The target is the mycobacterial lipoprotein LppJ, or possibly one domain of it. The binding site comprises a face of β-strands and the loops around it, and presents a mixture of aromatic, small polar and charged side chains.

Target sequence: MSVERLHSKPSDVLDHPADPVTDQQSKDQVIAPARQIVALTGLRTASAGYLLMSCKNRDDPPYQGAVYLTFGLPAGERADTYFDTIASALGSHGWAEGAPQNDHAFGHVFSRDAVTATVYSDGDAPGVGVVRIYGQCRNLNDHRTDPTGWVDVTGEVTSPR

The starting design was a helical minibinder of 85 residues: SREVYRRLAEIVRSGDLEAARSFEVESEEDVVEALKEIARRAESAEALEKAYNVTSVMAARISDNDQKFKAALVATRLKQRLAEQ

All structures and binding outcomes described here were computed, and none was measured experimentally. Each variant was compared with the parent sequence, meaning the best design up to that point.

The mutation F69E replaced a phenylalanine in binder helix 5 that lay against target Tyr68, Tyr120 and Arg132. Predicted affinity increased greatly, and the variant became the parent sequence. Glu69 hydrogen-bonded to target Tyr68 and Tyr134 and formed a salt bridge with Arg132. Although aromatic, this patch presents hydroxyl and guanidinium groups, which probably suit a polar partner better than a phenyl ring.

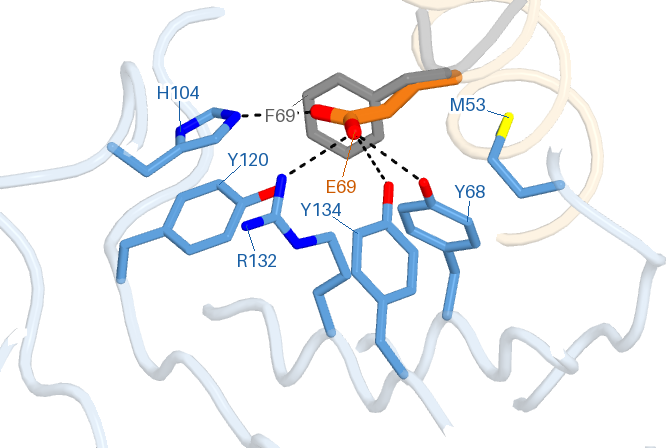
F69E is shown with target Tyr68, Tyr120, Arg132 and Tyr134, with the old side chain in gray, the new one in orange and target residues in blue. Each close-up shows one of several predicted models, with close polar atoms joined by dashes; a bond that most other predictions lack is treated as absent in the text.

A60R, E69F and R77V were introduced together. Binder Ala60 had touched target Thr148, Glu69 had engaged the tyrosine patch, and Arg77 had contacted target Ala125 and paired with Asp122. The modelled interface deteriorated sharply, and the parent sequence was kept. Arg60 gained a salt bridge to target Asp59, but the polar contacts of binder positions 69 and 77 disappeared. Restoring Phe69 probably contributed, given the preceding comparison, while the effects of the other mutations could not be separated.

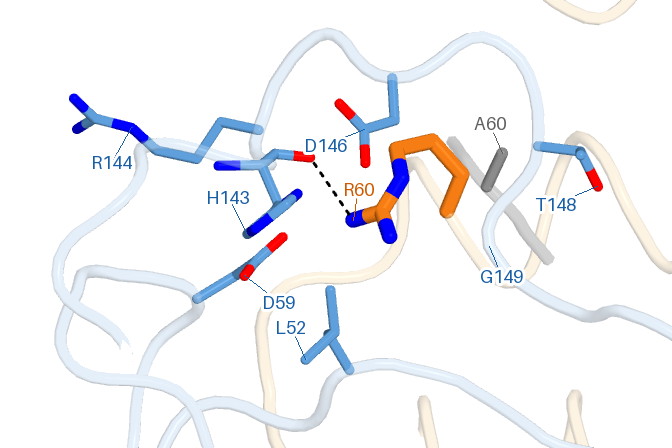
A60R is shown with target Asp59, His143, Asp146 and Thr148.

S63K altered a binder loop serine whose backbone hydrogen-bonded to that of target Asp59. The mutation was predicted to be neutral and was not retained. Lys63 preserved that bond, added a salt bridge to the same aspartate and reached the backbone of target Arg144. Such contacts may barely repay the cost of ordering a flexible lysine.

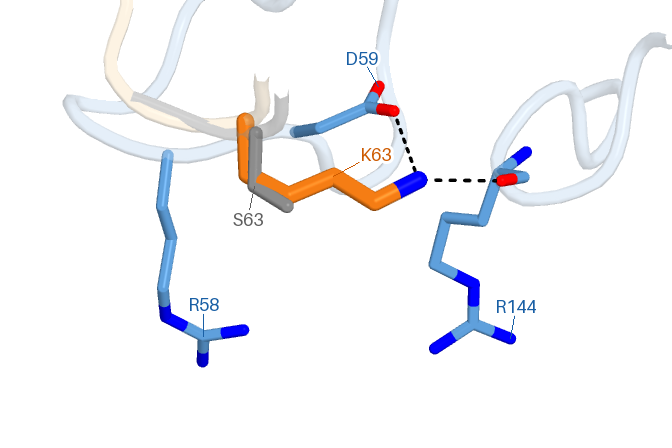
S63K is shown with target Arg58, Asp59 and Arg144.

In binder helix 5, L73W replaced a leucine resting on target Tyr68 and Val130. This variant was predicted to bind far worse. Trp73 kept both partners and reached target Thr70, but binder Lys36 lost its salt bridge to target Asp124. The bulky indole may have shifted the seating of the binder.

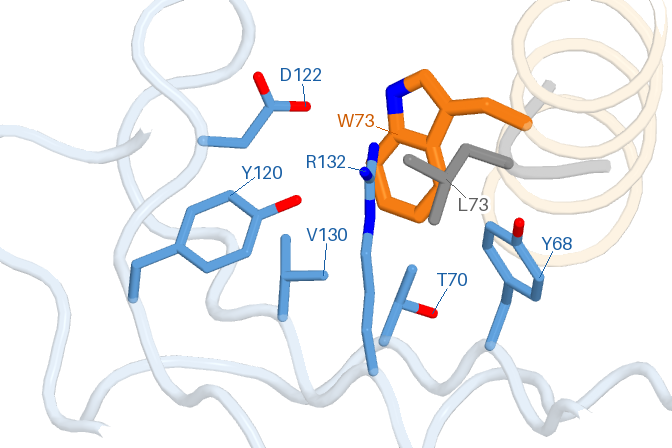
L73W is shown with target Tyr68, Thr70 and Val130.

L73K exchanged the same leucine, against target Tyr68 and Val130, for lysine. Predicted affinity decreased steeply. Lys73 retained only the tyrosine contact, and binder Arg77 parted from target Asp122. Together with the tryptophan result, this suggested a need for a nonpolar side chain of moderate size, and Leu73 stayed.

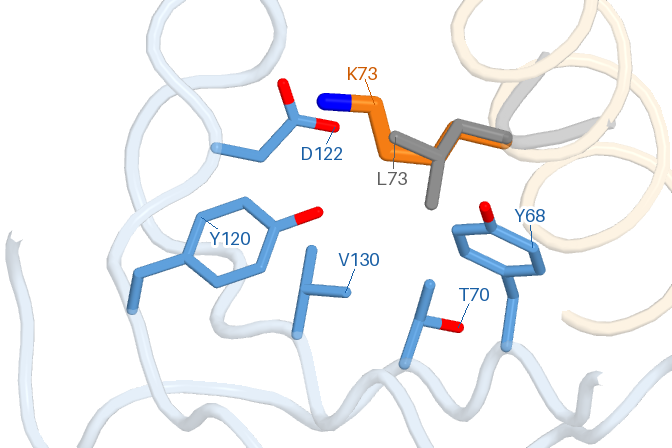
L73K is shown with target Tyr68, Asp122 and Val130.

Near the binder's C terminus, E84D shortened a glutamate that touched target Thr45. Predicted affinity was essentially unchanged, and the parent sequence was kept. Asp84 had no persistent target contact, suggesting that the glutamate had contributed little.

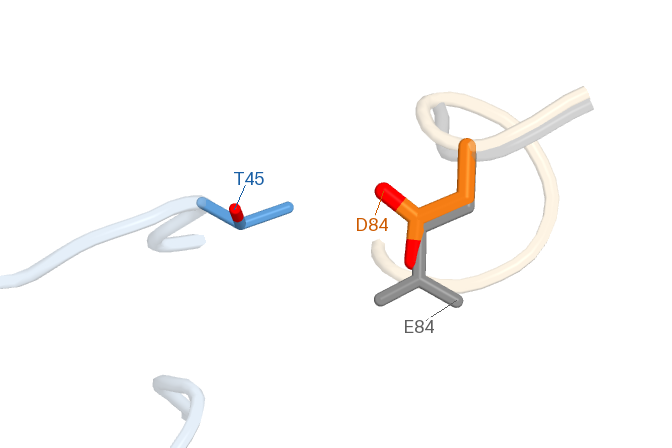
E84D is shown with target Thr45.

A83L enlarged a binder helix 5 alanine that had made no lasting contact with the target. The modelled interface improved, and the mutation was carried forward. Leu83 only grazed target Thr45, Ala46, Ser47 and Thr154, while binder Tyr52 and Ser56 gained contacts with target Trp150. Leucine may have covered the edge of the site better, although such light contacts did not fully explain the gain.

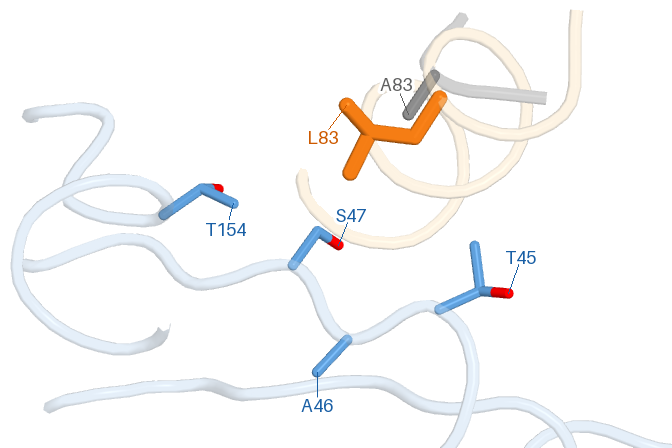
A83L is shown with target Thr45, Ala46, Ser47 and Thr154.

S63K was then tested in the new parent sequence, where Ser63 hydrogen-bonded to target Arg58 and the backbone of Asp59. It was again predicted to be neutral and was set aside. Lys63 traded the arginine contact for a salt bridge to the aspartate, apparently an even exchange.

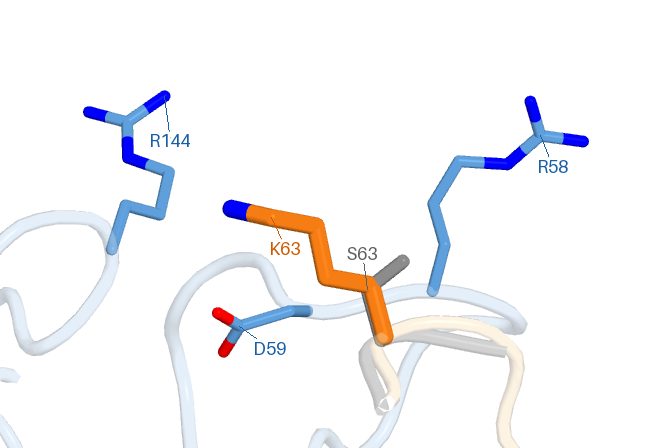
S63K is shown beside target Arg58, Asp59 and Arg144.

In binder helix 4, S56D replaced a serine lying against target Trp150. The mutation was predicted to be deleterious. Asp56 scarcely reached the tryptophan, possibly because a strongly hydrated carboxylate is poorly accommodated beside a largely nonpolar ring.

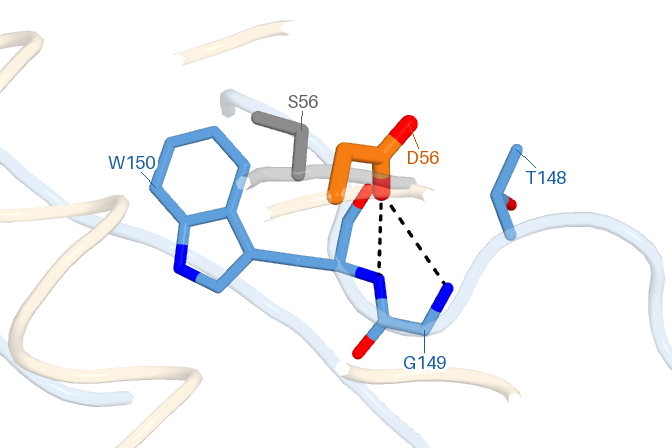
S56D is shown with target Thr148, Gly149 and Trp150.

Another variant combined D64R, K79R and L83K. Binder Asp64 had brushed target Asn57 and Arg58, Lys79 had touched target Ser47 and paired with Asp152, and Leu83 had sat loosely at the edge of the site. Predicted affinity decreased, so none was retained. Arg64 remained peripheral, Arg79 kept the salt bridge and Lys83 rested on target Thr154, but binder Tyr52 and Ser56 lost their contacts with target Trp150. Those contacts had appeared with Leu83, making its removal a plausible but unproven cause.

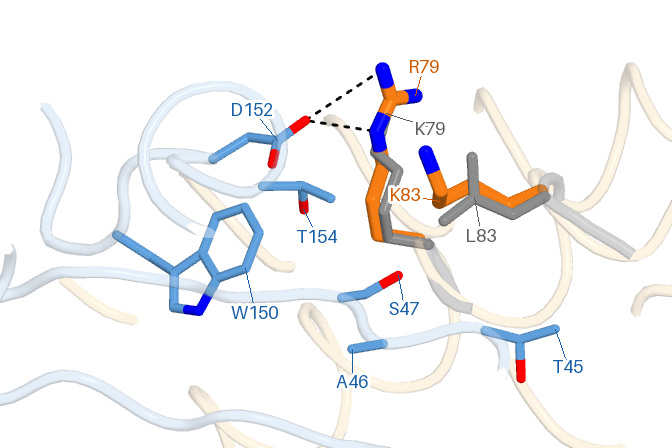
K79R and L83K are shown with target Ser47, Trp150, Asp152 and Thr154.

T76A trimmed a binder helix 5 threonine that contacted target Thr70 and Trp150 and hydrogen-bonded through its backbone to target Ser47 and Thr70. The variant was predicted to bind about as well as the parent sequence, which was kept. Ala76 preserved these interactions, so the threonine hydroxyl appeared dispensable.

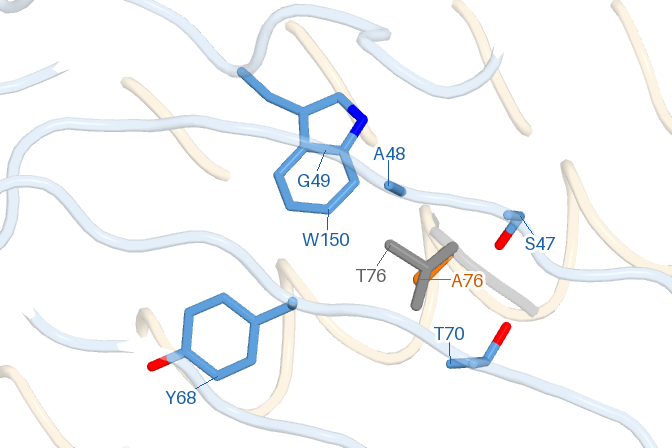
T76A is shown with target Ser47, Thr70 and Trp150.

S63V placed valine at the binder loop position that hydrogen-bonded to target Arg58 and Asp59. There was no appreciable change in predicted affinity, and serine remained. Val63 leaned against both residues without the hydrogen bonds, suggesting that this position tolerates quite different chemistries.

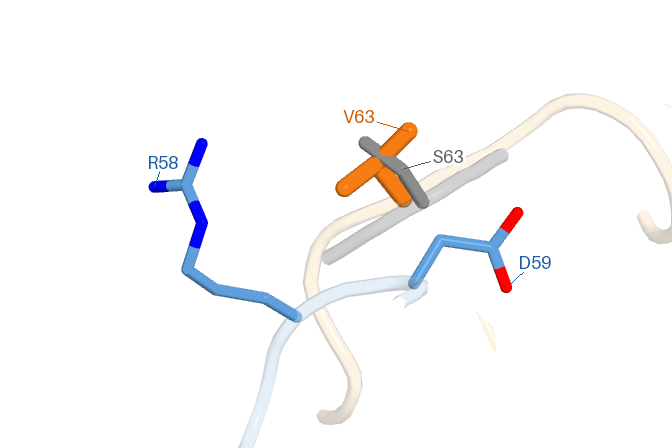
S63V is shown with target Arg58 and Asp59.

E84D was revisited in the parent sequence carrying Leu83, where binder Glu84 still touched target Thr45. Predicted affinity held steady, and the mutation was not adopted. Asp84 now hydrogen-bonded to the threonine, probably too exposed a contact to matter.

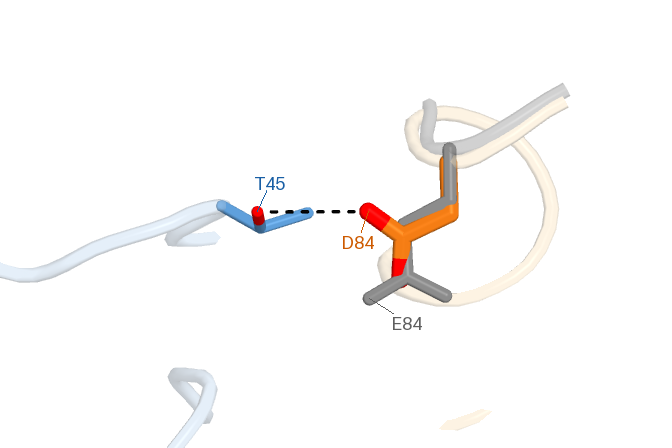
E84D is shown beside target Thr45.

Y52L and A59V, both in binder helix 4, were combined with E84H. Tyr52 had hydrogen-bonded to target Trp150, Ala59 had lacked a stable partner, and Glu84 had touched target Thr45. The variant was predicted to bind better and became the parent sequence. Leu52 and Val59 both settled against target Trp150, Val59 also met target Gly149, and binder Ser56 gained backbone hydrogen bonds to that loop. His84 stayed against target Thr45 and bonded to the backbone of Ala46. Nonpolar enclosure of the tryptophan was a plausible explanation, but no single mutation could be credited.

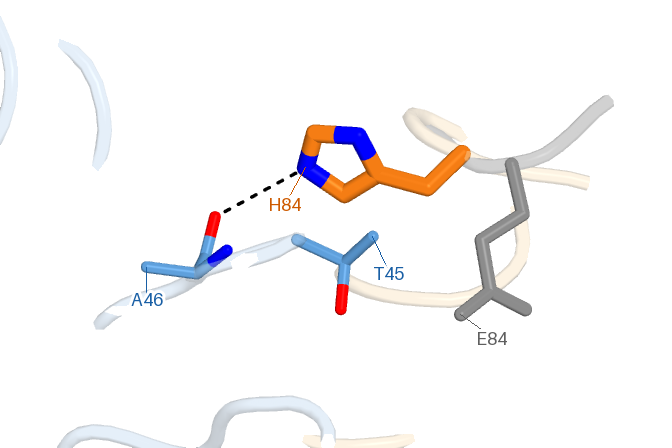
E84H is shown with target Thr45 and Ala46.

E69D shortened the binder glutamate that now hydrogen-bonded to target Tyr68, His104 and Tyr120 and paired with Arg132. The change was predicted to be neutral and was not adopted. Asp69 kept the contacts with target Tyr68 and Arg132, suggesting that the wider network was not essential.

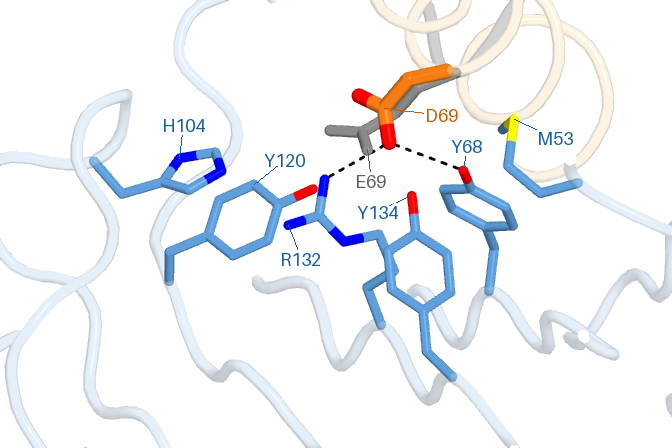
E69D is shown with target Tyr68, His104, Tyr120 and Arg132.

E69R reversed the charge of the same binder glutamate, which faced the target tyrosines and Arg132. Predicted affinity stayed about the same, and Glu69 was kept. Arg69 lay against target Met53 and Tyr68 and hydrogen-bonded to Tyr134, despite the like charge of Arg132 nearby. Hydrogen-bonding capacity, more than negative charge, therefore seemed to distinguish the favored residues from phenylalanine.

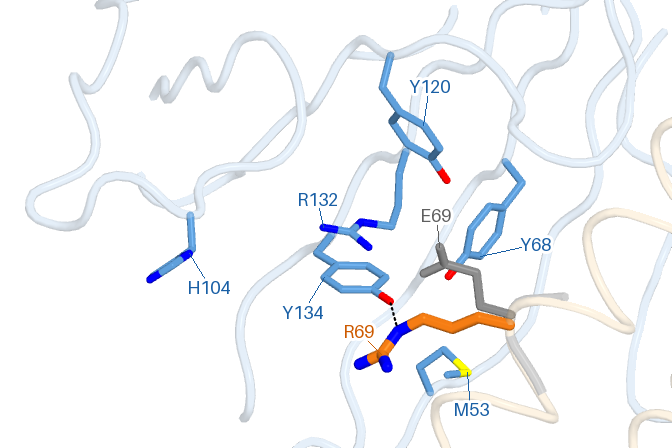
E69R is shown with target Met53, Tyr68, Arg132 and Tyr134.

The best design overall carried Y52L, A59V, F69E, A83L and E84H. It was predicted to bind far better than the starting design, and its interface was modelled with confidence.

Final sequence: SREVYRRLAEIVRSGDLEAARSFEVESEEDVVEALKEIARRAESAEALEKALNVTSVMVARISDNDQKEKAALVATRLKQRLLHQ

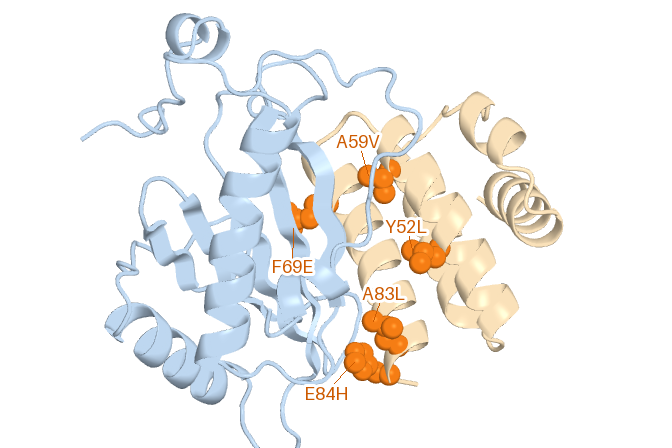
The final complex is shown with the target in pale blue, the binder in pale orange and the side chains that differ from the start as orange spheres.

For this target, the predictions favored a binder helix laid across the strands, with a hydrogen-bonding side chain at position 69 facing the target tyrosines and a medium-sized nonpolar one at 73 against target Tyr68 and Val130. They also favored leucine at binder position 83 and uncharged residues at 52, 56 and 59 around target Trp150. Binder Lys36, Lys68, Arg77 and Lys79 paired with target aspartates, although their individual contributions were not isolated. Binder positions 63, 76 and 84 tolerated the substitutions tried. The predictions argued against phenylalanine at 69, tryptophan or lysine at 73, and aspartate at 56.